The site on this muconolactone isomerase domain-containing protein, from unclassified Ignavibacteria, poses a mixed chemical problem. Acidic, basic and oily side chains lie together across helices, loops and a strand, and a nanobody must cover the oily ones without stranding charges away from water. The structures and outcomes here are all computed, and none has been checked by experiment.

Target: MDMKEFMATISLPEVISEEYIERIPAQKEYIGKLVSQKKITSYALSSDKTKLWRTFSVNSKEEIRELLLEFPLYLCMDIEIDGLLFHENTKLLFPQLFFN

Starting nanobody: QVQLVESGGGVVQPGRSLRLSCAASGSISNIRIMGWYRQAPGKQRELVASIRLSTGTTNYADSVKGRFTISRDNSKNTMYLQMNSLKPEDTAVYYCYAISAGFDENGRLKRYIYWGQGTQVTVSS

Computed backbone of the complex, before any changes:
Amino acid sequence: MDMKEFMATISLPEVISEEYIERIPAQKEYIGKLVSQKKITSYALSSDKTKLWRTFSVNSKEEIRELLLEFPLYLCMDIEIDGLLFHENTKLLFPQLFFN
Amino acid sequence: QVQLVESGGGVVQPGRSLRLSCAASGSISNIRIMGWYRQAPGKQRELVASIRLSTGTTNYADSVKGRFTISRDNSKNTMYLQMNSLKPEDTAVYYCYAISAGFDENGRLKRYIYWGQGTQVTVSS
């Protein structure tokens, strides 16, 4: 299966509305579902908590667009999608260096 | 590109009911949320009710919970607000709104909000 990888760059809102707060539990549940399905493969949060990067492994660009439109909070977020040539986790590449 | 037309406003006594309608036309395929805001004289526009079209999930302001019900017809281009047990504080201009959303060819999420012209609801003895 030839999966494609994408980076979603998400800018988080500066002003937190009551509507935003009410949707946080649903957002967390949906994210957990996508992680368990191995569709979200990594994430990083900026130290000032204003930006979130999530990588996706999915079948097509159309699939990640559909997934992101189902986020409970997508209307409160600025989102940019980039296709990735590759995505690597180098922590798995270095275990052998510590046991030689 | 999206036109919203409200109807059903009027003058009623406290405790009575009204039903507002909002008909959407134009480029409606990307509409994701529809709902109602209201604005009383001298106050800011506030959310009354909304519905997410993909799931049917509804949201209501605390001041109207249990009294107002948002719904859609089976064509999904007309939305209703059933307003029961009306109070004088419900007096306002009610605006239908719609939010469209989608990704452009550069992968950026674009959102647009559309407003109706408003319909007056007056609750007084």

Numbering is sequential along each chain, with no antibody scheme. Every replacement is made in the nanobody, whose binding loops are CDR1, CDR2 and CDR3. The starting design, which has no reliable pose on the target, is the first lead.

## Trial 1

Problem: What does Arg52Gly in CDR2 do to the starting design?

Solution: It ranks worse and is dropped. Glycine removes a long, positive side chain and loosens the backbone, but neither design docks convincingly, so no contact explains the difference.

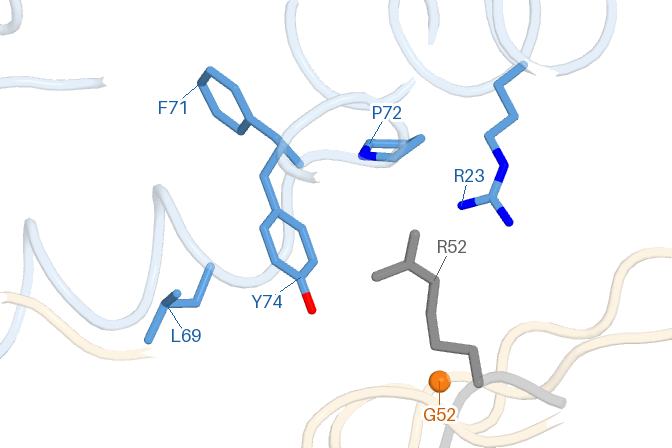
Arg52Gly with target Arg23, Leu69, Phe71, Pro72 and Tyr74; close-ups show the old side chain in gray, the new in orange and target residues in blue. In every panel, a dashed line is a polar contact in that particular model; the text follows the consensus of the predictions, so the two can differ.

## Trial 2

Problem: How does CDR3 fare with Gly102Tyr, Gly107Asp and Arg111Lys?

Solution: Predicted affinity rises sharply, and this becomes the current lead. A definite pose emerges. Asp107 forms salt bridges with target Lys61 and Arg65, packs against Lys61 and Ile81, and makes a backbone-to-backbone hydrogen bond with Ile81. Lys111 pairs with target Asp78, rests on Leu75 and hydrogen-bonds to the backbone of Leu75 and Met77. Tyr102 has no lasting contact. Complementary charges and the loss of two flexible glycines may both help, but no single replacement can be credited.

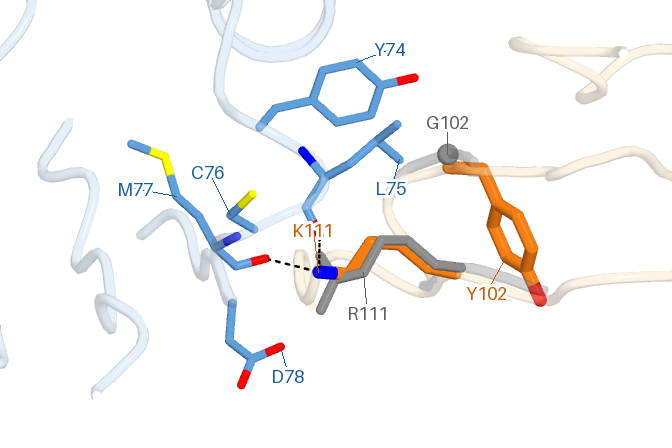
Arg111Lys and Gly102Tyr with target Tyr74, Leu75, Cys76, Met77 and Asp78.

## Trial 3

Problem: What follows from Asp107Ser in CDR3?

Solution: The replacement is predicted to be tolerated, and the current lead stands. Serine gives up the salt bridges but hydrogen-bonds to target Lys61, keeping the packing and backbone bond with Ile81. A small polar group apparently suffices, even without a charge.

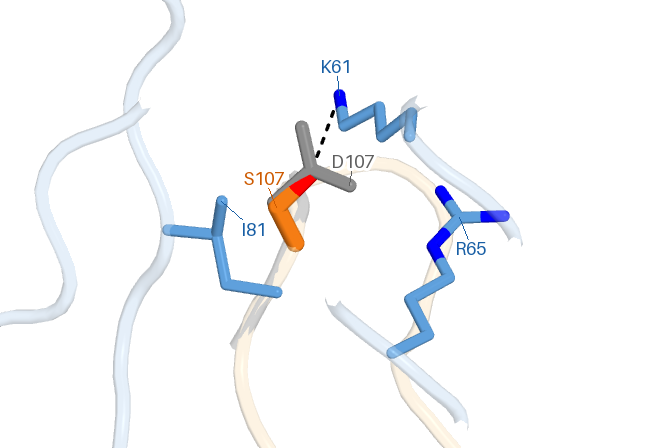
Asp107Ser with target Lys61, Arg65 and Ile81.

## Trial 4

Problem: How does Ile99Ser in CDR3 compare with the current lead?

Solution: It ranks about level and is not kept. Serine touches target Leu75, as isoleucine does, while binder Arg32 gains packing on Leu69 and Tyr74, and binder Ile33 on Tyr74. These neighbours may offset the lost hydrophobic bulk.

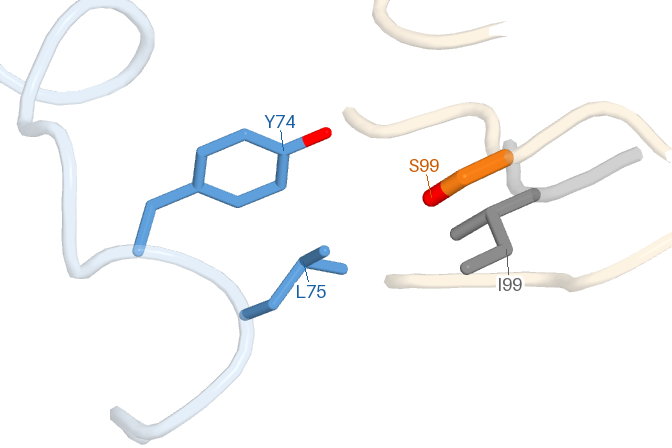
Ile99Ser with target Tyr74 and Leu75.

## Trial 5

Problem: What is the effect of Lys110Arg in CDR3?

Solution: Computed binding hardly moves, so lysine stays. Both side chains are positive, and neither holds a persistent contact with the target.

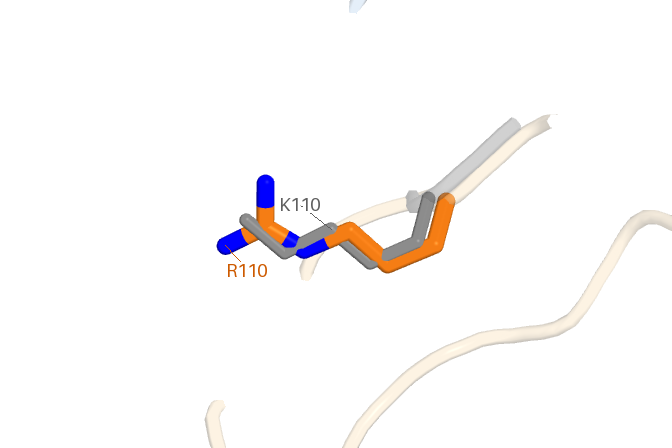
Lys110Arg, with no target residue near enough to draw.

## Trial 6

Problem: What happens when Arg32Phe in CDR1 joins Ala101Gly and Arg108Ala in CDR3?

Solution: The set is predicted to be severely damaging and is discarded. No dependable pose remains. In the current lead, Arg108 packs and forms a salt bridge with target Glu80, Ala101 sits against Tyr74, and Arg32 grazes Leu69 and Tyr74. Losing the charge pair or alanine's methyl group could be costly, but their shares cannot be separated.

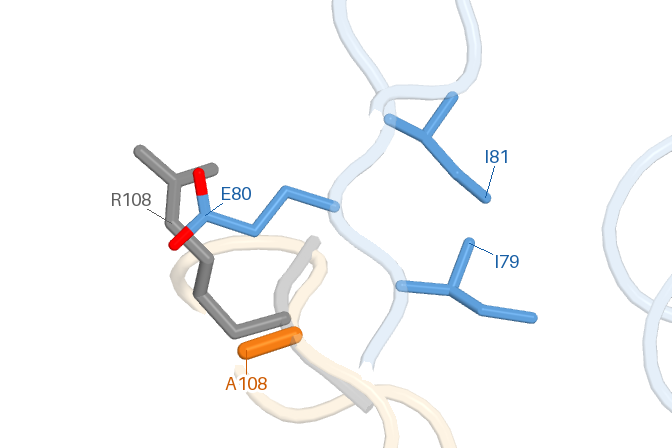
Arg108Ala with target Ile79, Glu80 and Ile81.

## Trial 7

Problem: Where do Ile33His in CDR1 and Phe103Ile and Leu109Ile in CDR3 leave the design?

Solution: Predicted affinity falls, and the current lead is retained. Phe103 spans target Arg65, Leu68, Leu69, Ile79 and Ile81, whereas the smaller isoleucine misses Leu69 and Ile79. Ile109 keeps its packing and backbone bond with Ile79 and adds contact with Leu69 and Asp78. His33 trades Leu75 for packing and a hydrogen bond with Tyr74, and binder Arg52 gains bonds to the backbone of Glu70 and Phe71. Poorer filling at 103 may outweigh these additions, though it is not tested alone.

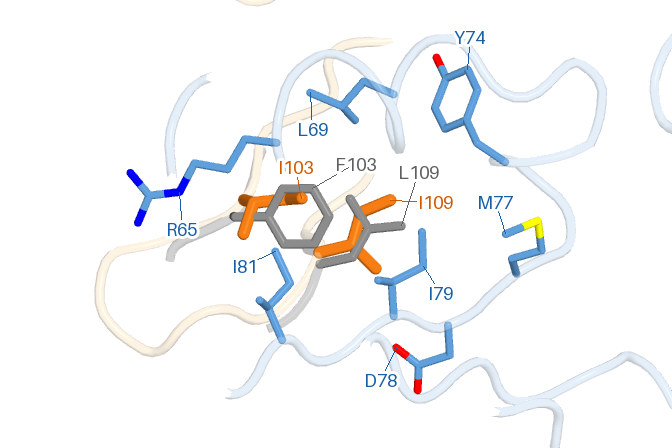
Phe103Ile and Leu109Ile with target Arg65, Leu69, Asp78, Ile79 and Ile81.

## Trial 8

Problem: What comes of Arg32Tyr in CDR1, Thr57Gln in CDR2 and Phe103Gly in CDR3?

Solution: The variant ranks far worse and is set aside. It no longer docks reliably. Thr57 has no regular target contact and Arg32 only a faint one, so the likeliest cause is glycine leaving bare the largely hydrophobic patch that Phe103 covers.

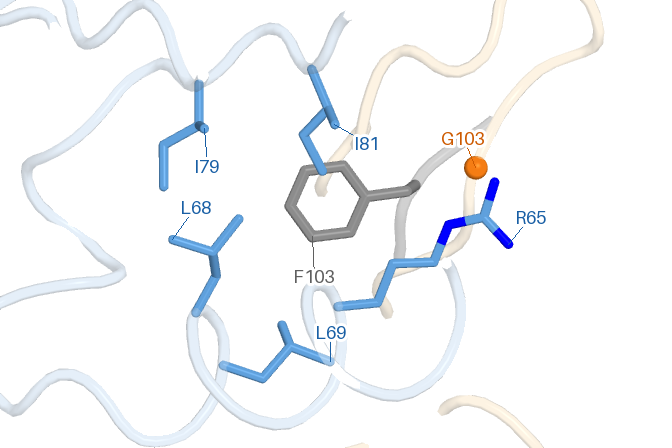
Phe103Gly with target Arg65, Leu68, Leu69, Ile79 and Ile81.

## Trial 9

Problem: How do Arg52Thr in CDR2 and Phe103Tyr and Leu109Val in CDR3 perform together?

Solution: Computed binding goes down steeply, and none is adopted. The pose becomes uncertain. Arg52, although close to the like-charged target Arg23, packs on Tyr74 and bonds to the backbone of Pro72, a reach threonine probably lacks. Tyrosine may push a hydroxyl into an oily patch, and valine offers less than Leu109 to target Ile79. Any of these could contribute.

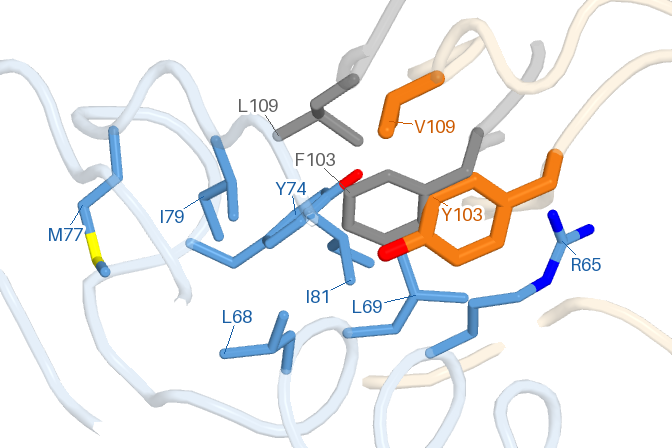
Phe103Tyr and Leu109Val with target Arg65, Leu68, Leu69, Ile79 and Ile81.

## Trial 10

Problem: What does Ile99Asn do in CDR3?

Solution: It is predicted to be advantageous and enters the current lead. Asparagine preserves the contact with target Leu75, while binder Arg32 gains a salt bridge with Glu66 and packing on Tyr74. The benefit may be indirect, with a compact amide letting neighbouring residues settle.

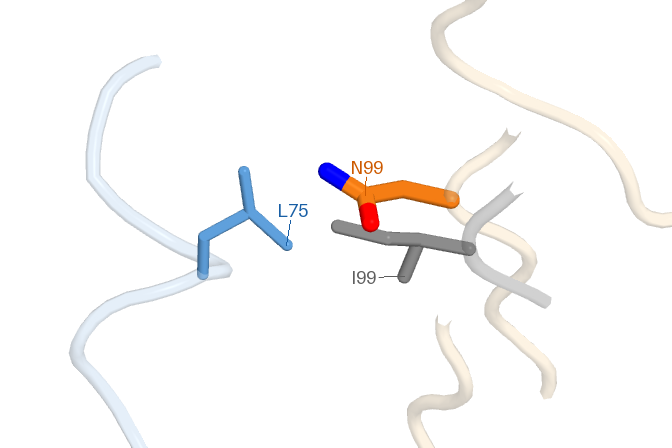
Ile99Asn with target Leu75.

## Trial 11

Problem: How does the design respond to Asp107Tyr in CDR3?

Solution: It ranks worse, so aspartate remains. Tyrosine keeps the backbone bond with target Ile81 and packs on Lys61, Arg65 and Ile81, but forms no salt bridges. Since uncharged serine is tolerated, the likelier trouble is a bulky ring that offers these basic residues no polar bond.

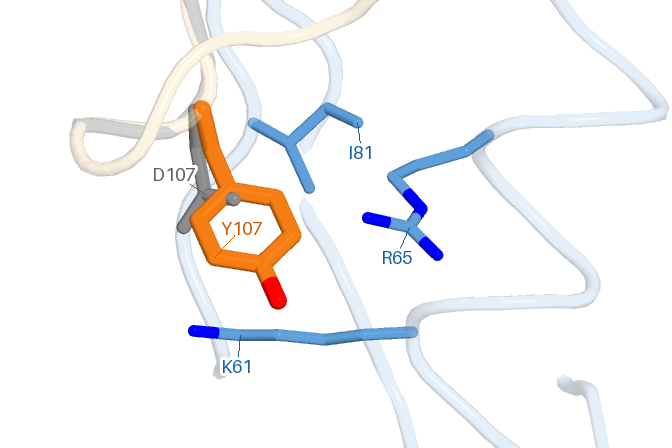
Asp107Tyr with target Lys61, Arg65 and Ile81.

## Trial 12

Problem: What results from Ile33Val in CDR1 with Asn99Asp and Phe103Ile in CDR3?

Solution: Predicted affinity falls a long way, and the set is rejected. No trustworthy pose is found. Ile33 and Asn99 both touch target Leu75, so shortening one and charging the other may spoil that nonpolar contact. Phe103Ile still allows a pose in trial 7, which suggests it is not the sole cause.

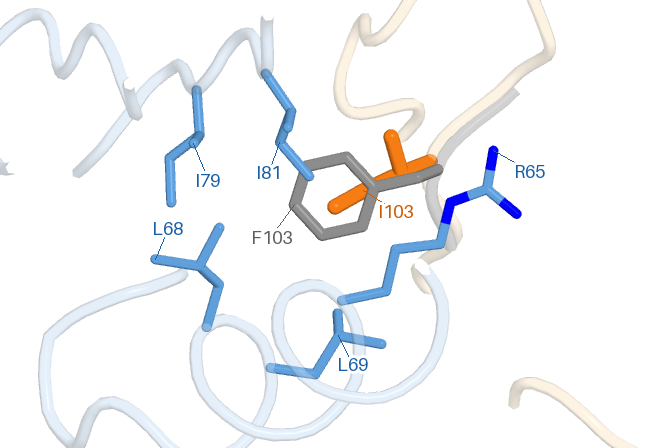
Phe103Ile, in an overlay of the two designs, with target Arg65, Leu68, Leu69, Ile79 and Ile81.

## Trial 13

Problem: What difference does Ile31Val make in CDR1?

Solution: It is predicted to be tolerated but is not carried forward. Neither residue consistently touches the target, so one carbon fewer seems to matter little.

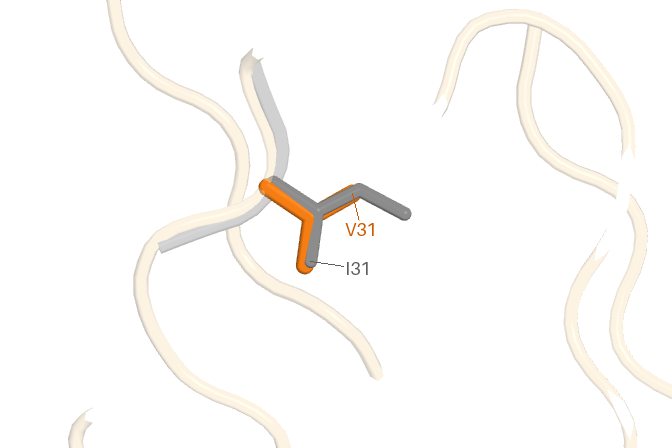
Ile31Val, with no target residue in drawing range.

## Trial 14

Problem: How does Ile113Asp in CDR3 affect the design?

Solution: Computed binding goes up, making this the current lead. Neither residue at 113 has a stable target contact. Elsewhere, binder Asn99 gains packing and a hydrogen bond with target Tyr74, and Lys111 gains a bond to that tyrosine's backbone. Aspartate may help shape the loop, though the contacts do not reveal how.

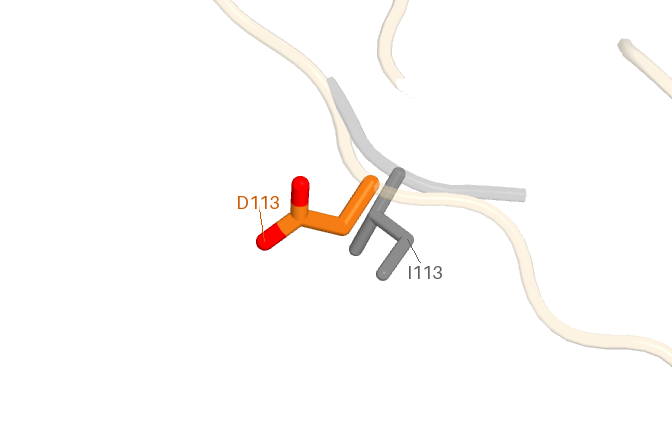
Ile113Asp, with no target residue close enough to show.

## Trial 15

Problem: What do Arg108Asn, Leu109Ile and Lys111Ile do to CDR3?

Solution: Together they are predicted to be highly damaging, and the current lead holds. The docking becomes unreliable. Asparagine cannot reproduce Arg108's salt bridge with target Glu80, and isoleucine lacks the amino group with which Lys111 can bond to the backbone of Tyr74, Leu75 and Met77. These losses are more suspect than Leu109Ile, which keeps its Ile79 contacts in trial 7.

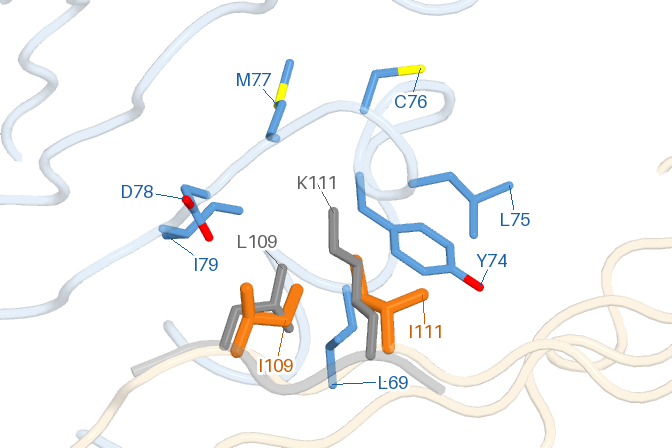
Leu109Ile and Lys111Ile with target Tyr74, Leu75, Met77, Asp78 and Ile79.

## Trial 16

Problem: How does Arg32Gly in CDR1 fare alongside Leu109Arg and Lys111Tyr in CDR3?

Solution: The combination ranks much worse and is not kept. It has no credible pose. Glycine cannot supply Arg32's packing on target Tyr74, arginine brings charge to Leu109's oily contact with Ile79, and tyrosine is unlikely to match Lys111's bonds to the target backbone. The blame cannot be divided.

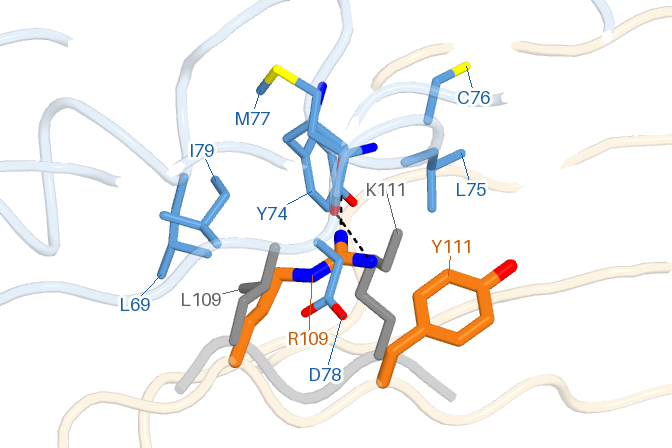
Leu109Arg and Lys111Tyr with target Tyr74, Leu75, Met77, Asp78 and Ile79.

## Trial 17

Problem: What happens with Asn99Ser in CDR3?

Solution: Computed binding goes down, and asparagine stays. Serine still hydrogen-bonds to target Tyr74 but loses the packing on Tyr74 and Leu75, probably because it is shorter. This fits the earlier trials, where serine only matches isoleucine and asparagine outranks it.

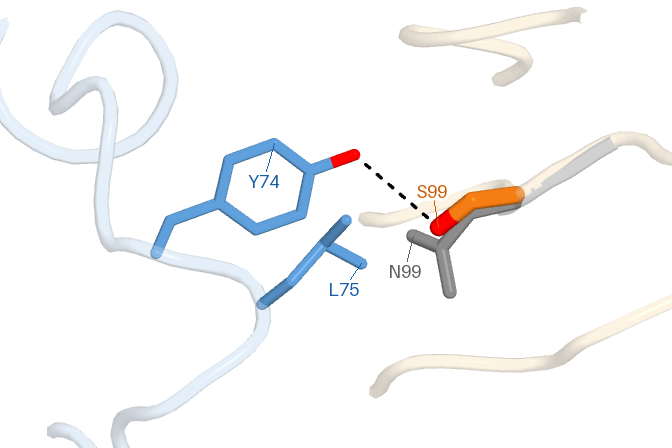
Asn99Ser with target Tyr74 and Leu75.

## Trial 18

Problem: And what happens with Asn99Leu at the same CDR3 position?

Solution: Predicted affinity falls markedly, leaving the current lead in place. Leucine packs on target Tyr74 and Leu75 but cannot make the hydrogen bond. Binder Arg32 and Ile33 lose their packing on Tyr74, while Arg52 loses its bond to the Phe71 backbone and nears the like-charged Arg23. Leucine's shape and lack of polarity seem to unsettle the whole cluster.

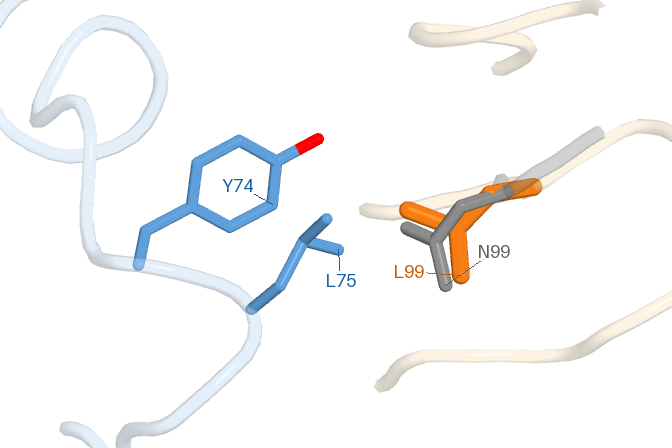
Asn99Leu with target Tyr74 and Leu75.

## Trial 19

Problem: What is the effect of Arg52His in CDR2 with Phe103Val and Asp107Tyr in CDR3?

Solution: The design ranks far worse and is dropped. Its pose shifts. His52 packs and hydrogen-bonds with target Glu70, replacing arginine's contacts with Leu69, Phe71 and Tyr74. Val103 touches Lys61, Arg65 and Ile81 but misses Leu68, Leu69 and Ile79. Tyr107 lies against Phe6, Lys61 and Gly83, without the salt bridges or the Ile81 backbone bond.

Binder Ser54 also loses Glu70 and Ala101 loses Tyr74. Thr55 reaches Glu70, and Arg32 touches Leu69 but approaches the positive Arg65. Asp107Tyr is unfavorable alone, and the other replacements probably add to the cost.

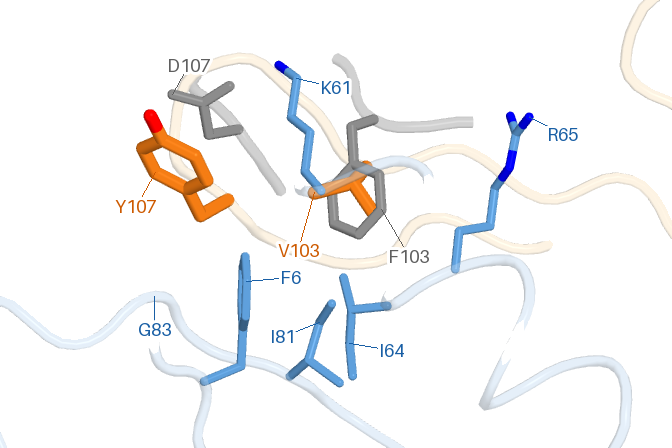
Asp107Tyr and Phe103Val, with the designs superimposed, among target Phe6, Lys61, Ile64, Arg65, Ile81 and Gly83.

## What this target wants

The best design comes from trial 14 and carries Ile99Asn, Gly102Tyr, Gly107Asp, Arg111Lys and Ile113Asp. It ranks far better than the start, with a confidently predicted interface.

Final nanobody: QVQLVESGGGVVQPGRSLRLSCAASGSISNIRIMGWYRQAPGKQRELVASIRLSTGTTNYADSVKGRFTISRDNSKNTMYLQMNSLKPEDTAVYYCYANSAYFDENDRLKKYDYWGQGTQVTVSS

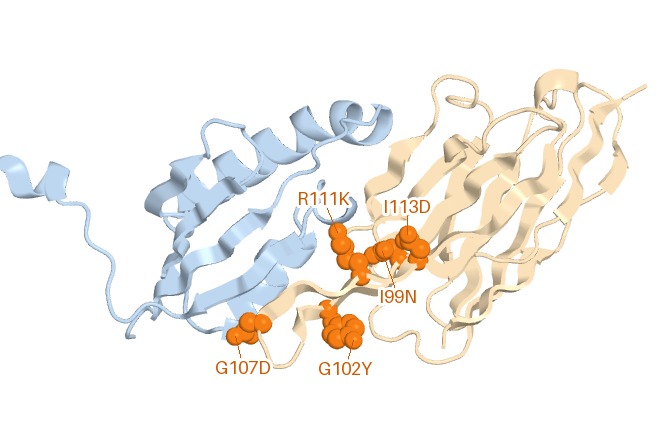
The final complex, with the target in pale blue, the binder in pale orange and side chains that differ from the start as orange spheres.

The predictions favor a CDR3 that pairs with the target's strand through backbone bonds, from binder 107 to Ile81 and from Leu109, an oily side chain, to Ile79. Alongside, they favor Phe103 covering Leu68, Leu69, Ile79 and Ile81, a positive Arg108 facing Glu80, and Lys111 bonding to the backbone of Tyr74, Leu75 and Met77. These side chains are changed only in combinations, so their individual importance is inferred.

Single replacements give firmer guidance. Position 107 suits a small polar residue, aspartate or serine, beside target Lys61 and Arg65. Position 99 does best with asparagine, which both packs and hydrogen-bonds at target Tyr74, a residue also enclosed by binder Arg32, Ile33, Arg52 and Ala101. Aspartate at 113 helps without a steady contact, while 31 and 110 accept conservative changes.

The predictions argue against tyrosine at 107, leucine or serine in place of Asn99, and combinations that shrink Phe103 or remove the positive side chains at 52, 108 or 111.